Substitutions in a minibinder against Cmr5

A leucine at the start of a helix, followed directly by a proline, sits among the target residues that the starting binder covers. The target is Cmr5, the CRISPR type III-B/RAMP module-associated protein from Desulfobacterales, possibly a single domain of it. The binder is a helical miniprotein of 64 residues.

Target sequence: MLKNQKYSDAVFFSINGLANEDKMTAKRYKSLCKRSGGIFRTVGLVQFVTFIEAKGKKEKHYAWLSEHLRTEMDKVGALKSKGTEDYLANIRRLNLPEYMQASRNMLTLLQWHKRIGEILIEGTADDTEGE

Starting binder: SIKELLKTLQELVKQAKNKEEFLRLIRSSPEFEGFGFTEFEIFDLYAYGKTNPEALERTIEAAQ

Computed backbone of the complex, before any changes:
């Protein structure tokens, strides 16, 4: 099976962008990356993005993940036209084949977020304080 | 036909109380037996049909 270097490169770029950010928030982001694939598999694409965006209004590590995934989906060509329309509205407009492909692409990105977050972000991924 | 299959999908989304019931409905329907949908795919189809009903309708209308 061929590796998707485009996807891993996009995620690597996103996580490297956190190098000078607050360490406690970065640990929360790492923990979120570890959990996000499981959440996604439970609720699917549209509910996942809705959840992450809503949490991102109050919690910075969710806002980072929301923005990273939006940017990464554009970079890999999985969801076009984001510059002229609301991201969630763009997902809701997808027909079924487009939606299923976008859903598979998002899962791949989330798997790379878990892997690369574990490599590049210091500290435990298990933040029991919940922030 | 694909159109008929998609109409059945739409009906099952409307019928199910939750994603677990939708999973059972899909698994028990002979129309879907050969597709090999995973549990995740079925849950995601349910979420799509519940929140994006207009997009599903457009998919049905375009199908052969």
């Amino acid at each position: 099976m061929l590796k998707n270097q485009k996807y891993s490169d996009a995620v690597f770029f996103s996580i490297n962008g956190l190098a000078n950010e607050d360490k406690m928030t970065a640990k929360r982001y790492k923990s979120l990356c570890k959990r996000s694939g499981g959440i996604f598999r439970t609720v699917g694409l549209v509910q996942f993005v809705t959840f992450i965006e809503a949490k991102g209004k109050k919690e910075k590590h969710y806002a980072w993940l929301s923005e990273h995934l939006r940017t990464e989906m554009d970079k890999v060509g999985a969801l076009k036209s984001k510059g002229t329309e609301d991201y969630l509205a763009n997902i809701r407009r997808l027909n079924l084949p487009e939606y299923m492909q976008a859903s598979r692409n998002m899962l791949t990105l989330l798997q790379w977020h878990k892997r690369i977050g574990e490599i590049l972000i210091e500290g435990t991924a298990d933040d029991t304080e919940g922030e | 036909s694909i159109k008929e299959l998609l109409k059945t999908l739409q009906e099952l989304v409307k019928q199910a109380k939750n994603k677990e019931e939708f999973l059972r409905l899909i698994r028990s329907s002979p129309e879907f037996e050969g597709f090999g949908f995973t549990e995740f795919e079925i849950f995601d189809l349910y979420a799509y049909g519940k929140t994006n009903p207009e997009a599903l309708e457009r998919t049905i209308e375009a199908a052969q």

Nothing here is measured in a lab: the structures are predicted and the rankings computed. Each candidate is compared with the parent sequence, the best design up to that point.

The first candidate is L9Y, in the binder's first helix, where Leu9 grazes the target's Leu96. It ranks worse and has no reliable predicted pose. A tyrosine may be too bulky for the space.

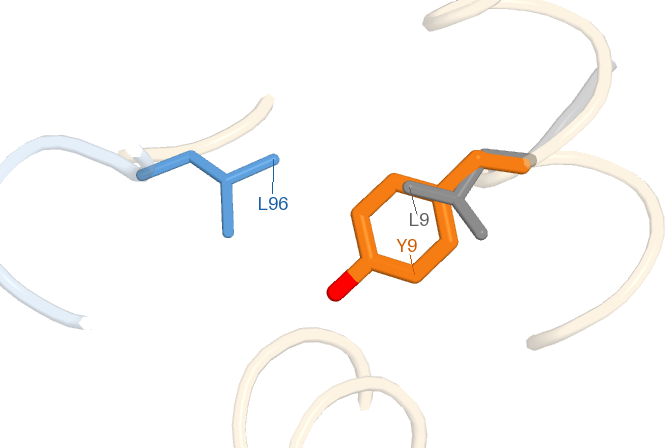
L9Y overlaid on the parent's pose near target Leu96, with the old side chain gray, the new one orange and target residues blue. Only one of the repeated predictions is pictured each time, with dashes for its possible hydrogen bonds; some don't hold up in repeat predictions, and the text doesn't count them.

Next comes L6M+F40M. Binder Leu6 brushes target Leu96, while binder Phe40, in the third helix, rests against the target's own Phe40 and Arg41. The pair ranks worse, with an uncertain placement. Flexible methionine may fit less well than a flat ring at position 40, though either substitution could be responsible.

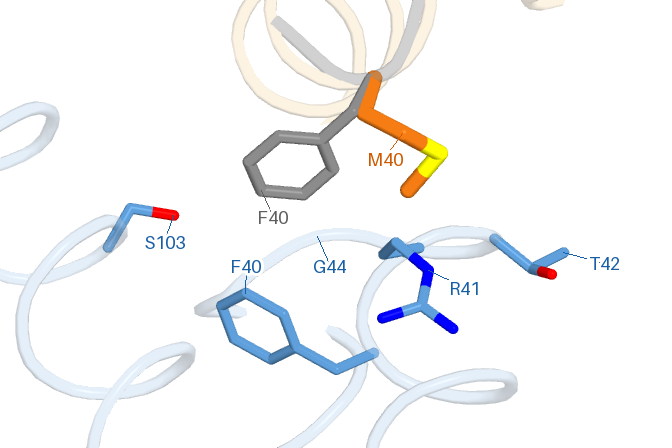
F40M overlaid on the parent's pose, with target Phe40, Arg41, Thr42, Gly44 and Ser103.

F43H+D44H+Y48I rewrites the third helix. Phe43 skims target Arg41 and Thr42. Asp44 lies against target Gly44 and Tyr99 and hydrogen bonds to the Leu45 backbone, Tyr99 and Ser103. Tyr48 bonds to the target backbone at Leu94 and Leu96 and leans on Leu96 and Tyr99. This candidate ranks far worse, and no dependable complex emerges. Disturbing both sets of hydrogen bonds is a likely cause.

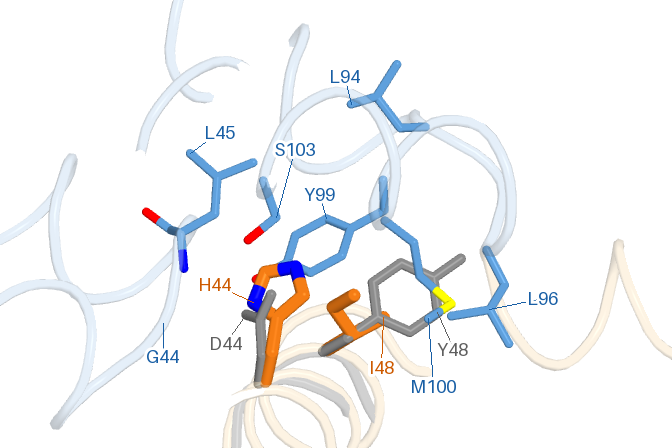
Y48I and D44H overlaid on the parent's pose, with target residues including Leu45, Leu96, Tyr99 and Ser103.

Y48F+L56Q removes the hydroxyl from that same Tyr48 and makes Leu56, a fourth-helix residue at the edge of target Leu96, polar. The ranking is far worse and the pose unresolved. Phenylalanine keeps the ring but cannot make the hydroxyl's hydrogen bonds, a plausible explanation, although Gln56 may contribute.

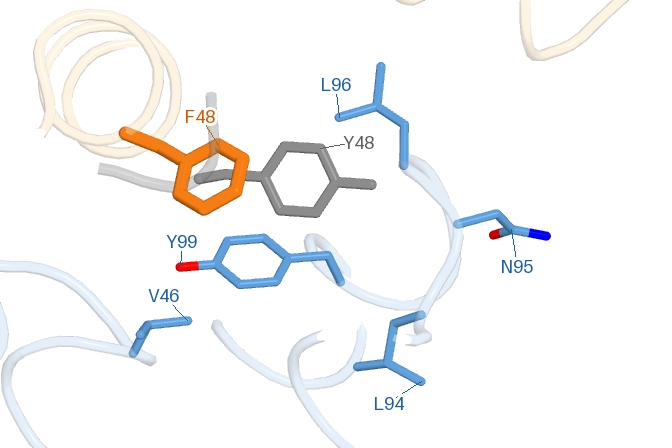
Y48F with target Val46, Leu94, Asn95, Leu96 and Tyr99.

Y48I alone replaces the tyrosine that meets target Leu94, Leu96 and Tyr99. It ranks far worse, again without a trustworthy pose. This one substitution is enough for a large drop, presumably because isoleucine offers neither the ring's reach nor a polar tip for the target backbone.

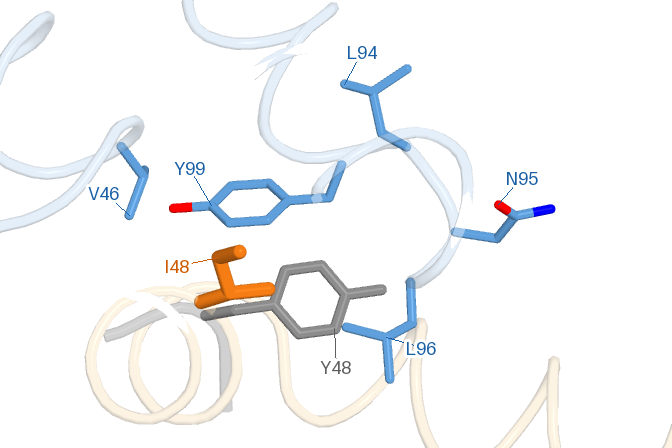
Y48I overlaid on the parent's pose, with target Val46, Leu94, Asn95, Leu96 and Tyr99.

In F37W+L45F+T59S, the binder's loop residue Phe37 lightly touches target Met100, and its Leu45 contacts Leu96 and Met100. Thr59, in the fourth helix, both presses on target Leu96 and bonds to its backbone. The combination ranks worse and cannot be placed with confidence. Two larger side chains and a smaller one may upset the fit over this hydrophobic patch.

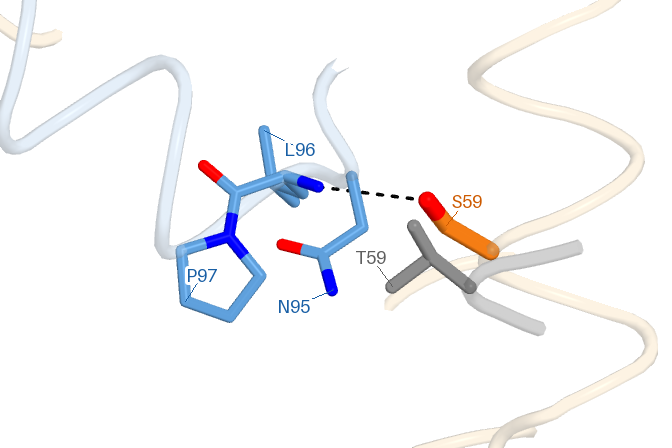
T59S with target Asn95, Leu96 and Pro97.

L6F+N18D+N52L changes Leu6, at the fringe of target Leu96, and two loop residues: Asn18, with no lasting target contact, and Asn52, which lies on target Arg92. It ranks far better and becomes the parent sequence. Phe6 now covers target Leu96 and Pro97, Leu52 reaches Tyr99 as well as Arg92, and Asp18 stays out of the interface. Binder Leu9 and Phe37 also settle onto Leu96 and Met100, respectively. Added hydrophobic burial probably explains the gain, but no single substitution can claim it.

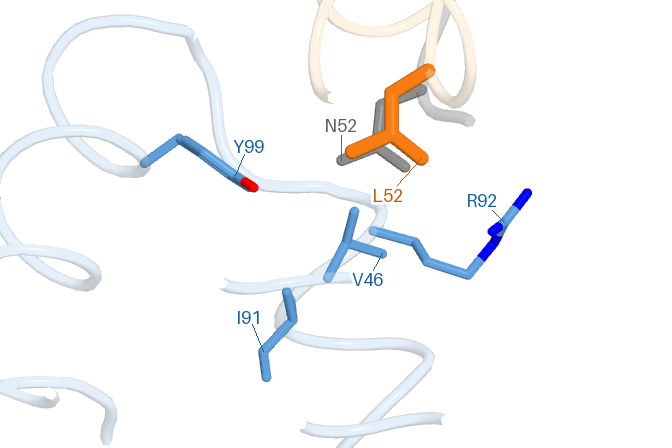
N52L with target Val46, Ile91, Arg92 and Tyr99.

L9I+A47V+T59Y alters Leu9 and Thr59, both now against target Leu96, and third-helix Ala47, which grazes target Val43 and Gln47. The result ranks far worse, with no credible pose. Tyrosine may be too large for Thr59's spot, and the beta-branched isoleucine and valine are less favorable in helices than the residues they replace.

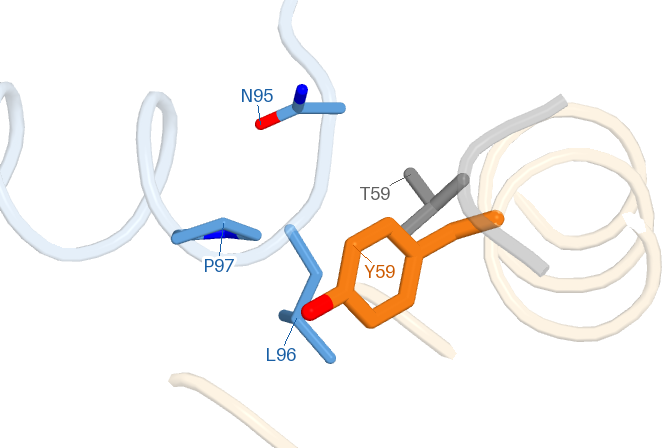
T59Y with target Asn95, Leu96 and Pro97.

T59S, now by itself, takes a methyl group from the threonine that bonds to and packs against target Leu96. It ranks worse. Ser59 keeps the backbone hydrogen bond but loses the packing, which suggests that the methyl matters in its own right.

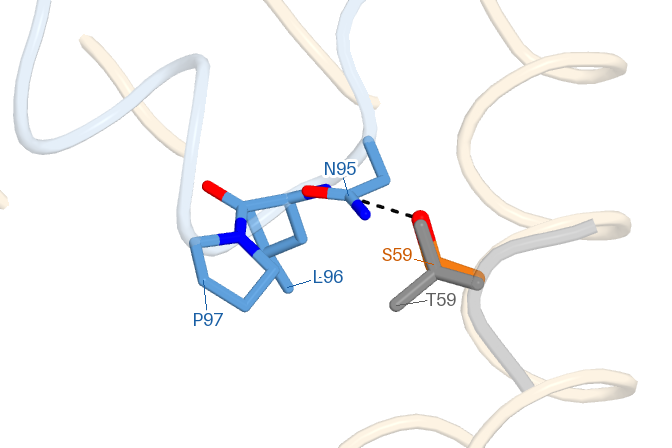
T59S on its own, with target Asn95, Leu96 and Pro97.

R58Y targets the fourth helix, where Arg58 only brushes target Arg92 and Arg93 in this parent. The candidate ranks far worse, and its position on the target is unclear. Such light contacts do not explain so large an effect.

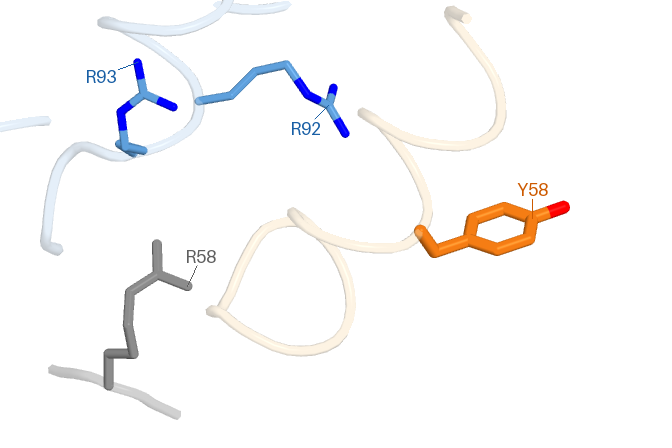
R58Y overlaid on the parent's pose, with target Arg92 and Arg93.

F40W+A47G enlarges the ring that sits on target Phe40 and Arg41 and strips the methyl from Ala47, beside target Val43 and Gln47. Together they rank far worse and yield no reliable complex. Glycine could loosen the helix that carries Asp44 and Tyr48, but this candidate cannot separate the two substitutions.

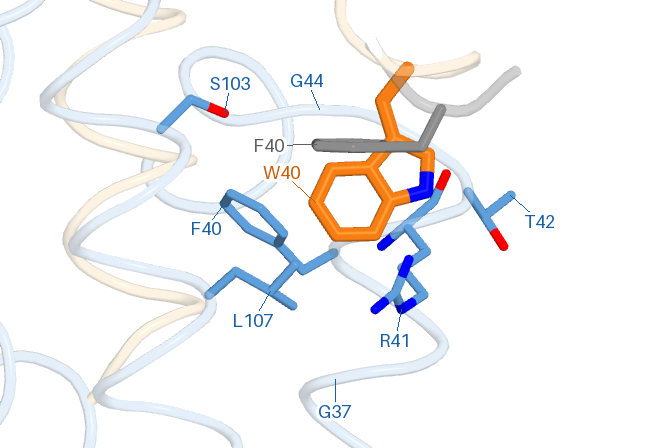
F40W overlaid on the parent's pose, with target residues including Phe40, Arg41, Ser103 and Leu107.

A47L+L52Q again changes the lightly engaged Ala47, along with Leu52, which lies across target Arg92 and Tyr99. This one ranks worse. Leu47 gains a contact with target Val43, but Gln52 leaves its predecessor's partners for Val46, and binder Asp44 loses its bond to the target's Leu45 backbone. The new packing apparently fails to repay those losses.

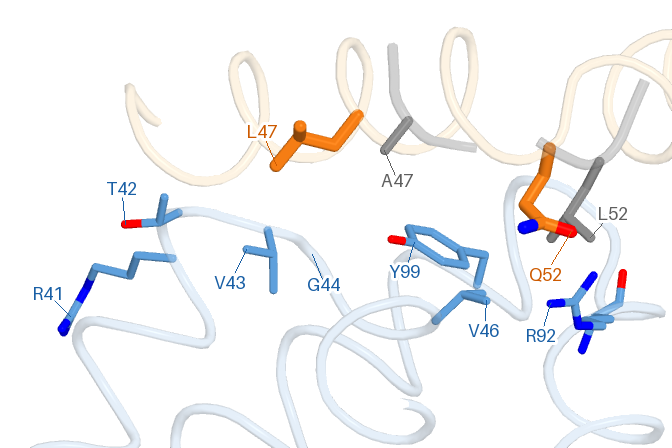
L52Q and A47L with target residues including Val43, Val46, Arg92 and Tyr99.

F40K+L45N+Y48M replaces binder Phe40, on target Phe40 and Arg41; binder Leu45, on Leu96 and Met100; and Tyr48, with its backbone bonds and its packing on Asn95, Leu96 and Tyr99. It ranks far worse, leaving the pose in doubt. Polar side chains are probably poor partners for these greasy surfaces, and methionine cannot stand in for the tyrosine hydroxyl.

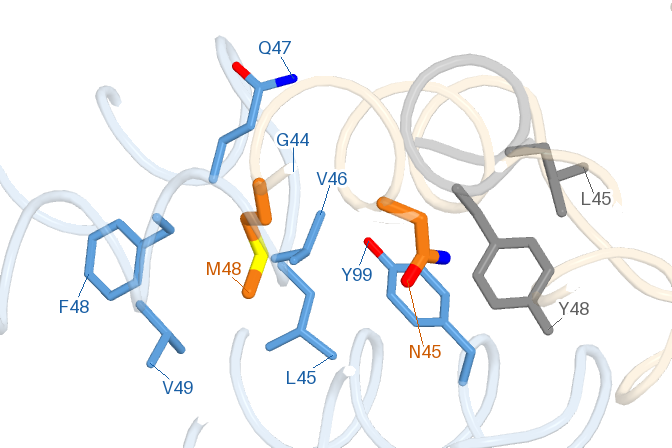
Y48M and L45N overlaid on the parent's pose, with target residues including Leu45, Val46, Gln47 and Tyr99.

K19N shortens a second-helix lysine that bonded to the target's Thr42 backbone at the start and only grazes Thr42 in this parent. The ranking comes out worse. Asn19 grazes it too, and binder Thr51 picks up target Gln47, so the contacts offer no clear reason. Lysine's reach or charge may be useful.

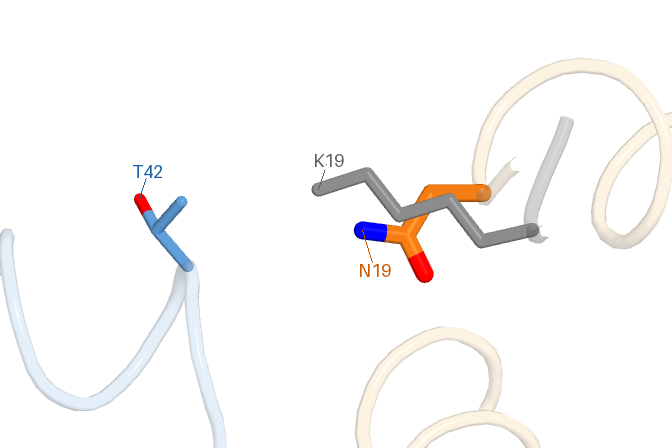
K19N beside target Thr42.

F37I+T59W changes Phe37, now resting on target Met100, and Thr59, still engaged with Leu96. The candidate ranks far worse and has no dependable placement. Tryptophan likely crowds the space and gives up the threonine's hydrogen bond, while isoleucine may cover Met100 less well.

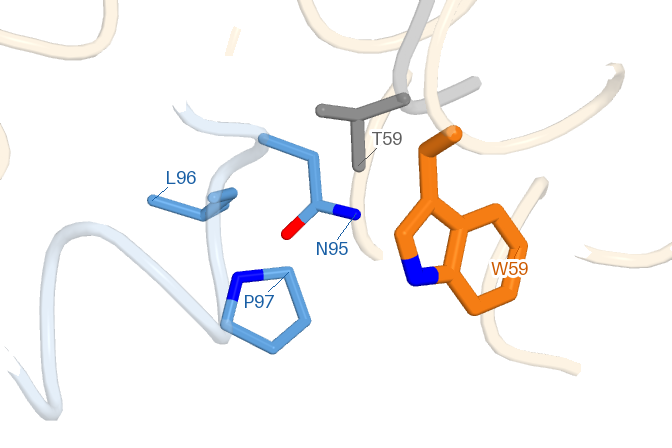
T59W overlaid on the parent's pose, with target Asn95, Leu96 and Pro97.

F6Q puts an amide in place of the ring covering target Leu96 and Pro97. It ranks far worse, with the pose unresolved. Leucine and proline side chains offer glutamine no hydrogen bonds, so this position seems to need a hydrophobe.

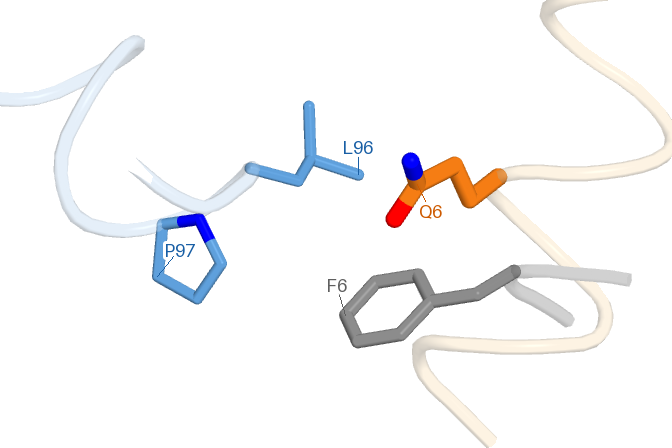
F6Q with target Leu96 and Pro97.

L9R brings a charge to the first-helix leucine that packs against target Leu96. Here too the ranking is far worse and the complex uncertain. Burying arginine would be costly, and the decline with tyrosine as well suggests a preference for a compact, nonpolar side chain.

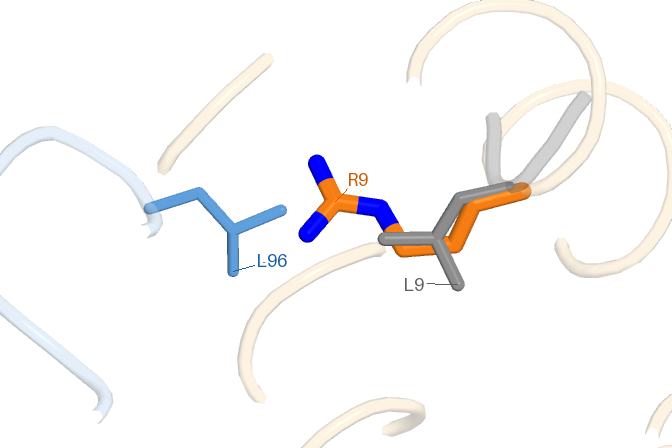
L9R overlaid on the parent's pose, with target Leu96.

E33S+F40W pairs a change at Glu33, a loop residue with no steady target contact, with another enlargement of the ring on target Phe40 and Arg41. It ranks better and is carried forward. Trp40 keeps both partners and extends to target Ser103, Arg104 and Leu107, while Ser33 stays clear. Binder Ala47 gains target Gln47, though Phe6 slips off Pro97 and Leu9 off Leu96. The indole's wider coverage is the likely benefit, but Ser33 may share the credit. In hindsight, glycine looks the likelier problem in F40W+A47G.

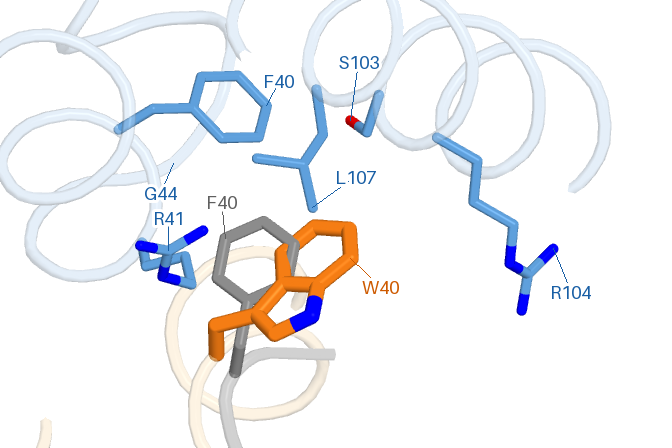
F40W with target Phe40, Arg41, Gly44, Ser103, Arg104 and Leu107.

T8G removes a first-helix side chain that makes no lasting contact with the target. It ranks better and becomes the parent sequence. Gly8 is also out of contact, but binder Phe6 regains target Pro97 and Ala47 lets go of Gln47. A small adjustment of the helix is conceivable, though the contacts do not really account for the gain.

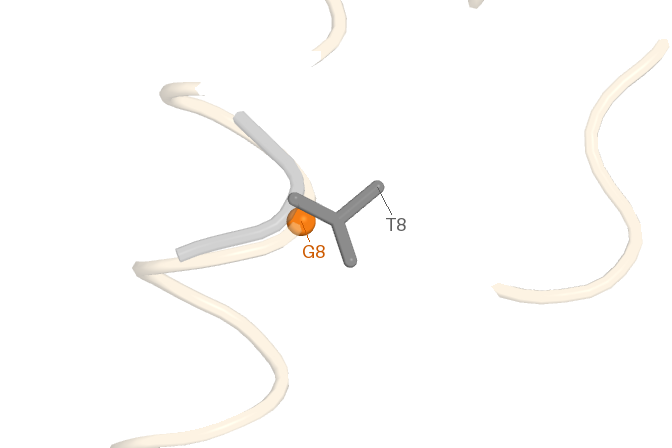
T8G, with no target residue close enough to be drawn.

The best design overall carries L6F+T8G+N18D+E33S+F40W+N52L. It ranks far better than the start and has a confidently predicted interface.

Final binder: SIKELFKGLQELVKQAKDKEEFLRLIRSSPEFSGFGFTEWEIFDLYAYGKTLPEALERTIEAAQ

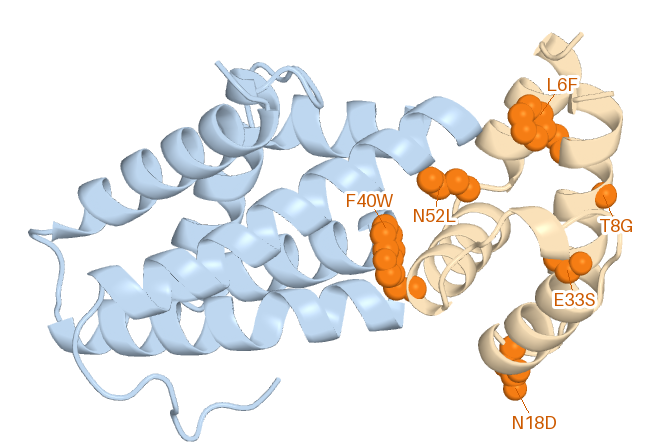
The final complex, with the target pale blue, the binder pale orange and side chains that differ from the start as orange spheres.

The predictions favor a binder that surrounds the target's Leu96 with nonpolar groups and satisfies the backbone nearby. That means tyrosine at binder position 48, bonding to Leu94 and Leu96; threonine at 59, supplying both hydroxyl and methyl; phenylalanine at 6, over Leu96 and Pro97; and leucine at 9. Binder Asp44 holds a polar network with target Leu45, Tyr99 and Ser103, although it is never changed alone.

Around that core, the favored designs have tryptophan at binder position 40, spanning target Phe40 to Leu107, leucine at 52 against Arg92, and Phe37 and Leu45 on Met100, all supported by combined substitutions. Binder Lys19 and Arg58 are worth keeping despite their modest contacts. The predictions argue against polar or charged residues at 6 and 9 and against losing Tyr48. Less directly, they discourage bulky rings at 59 and any replacement of Ala47 tried here.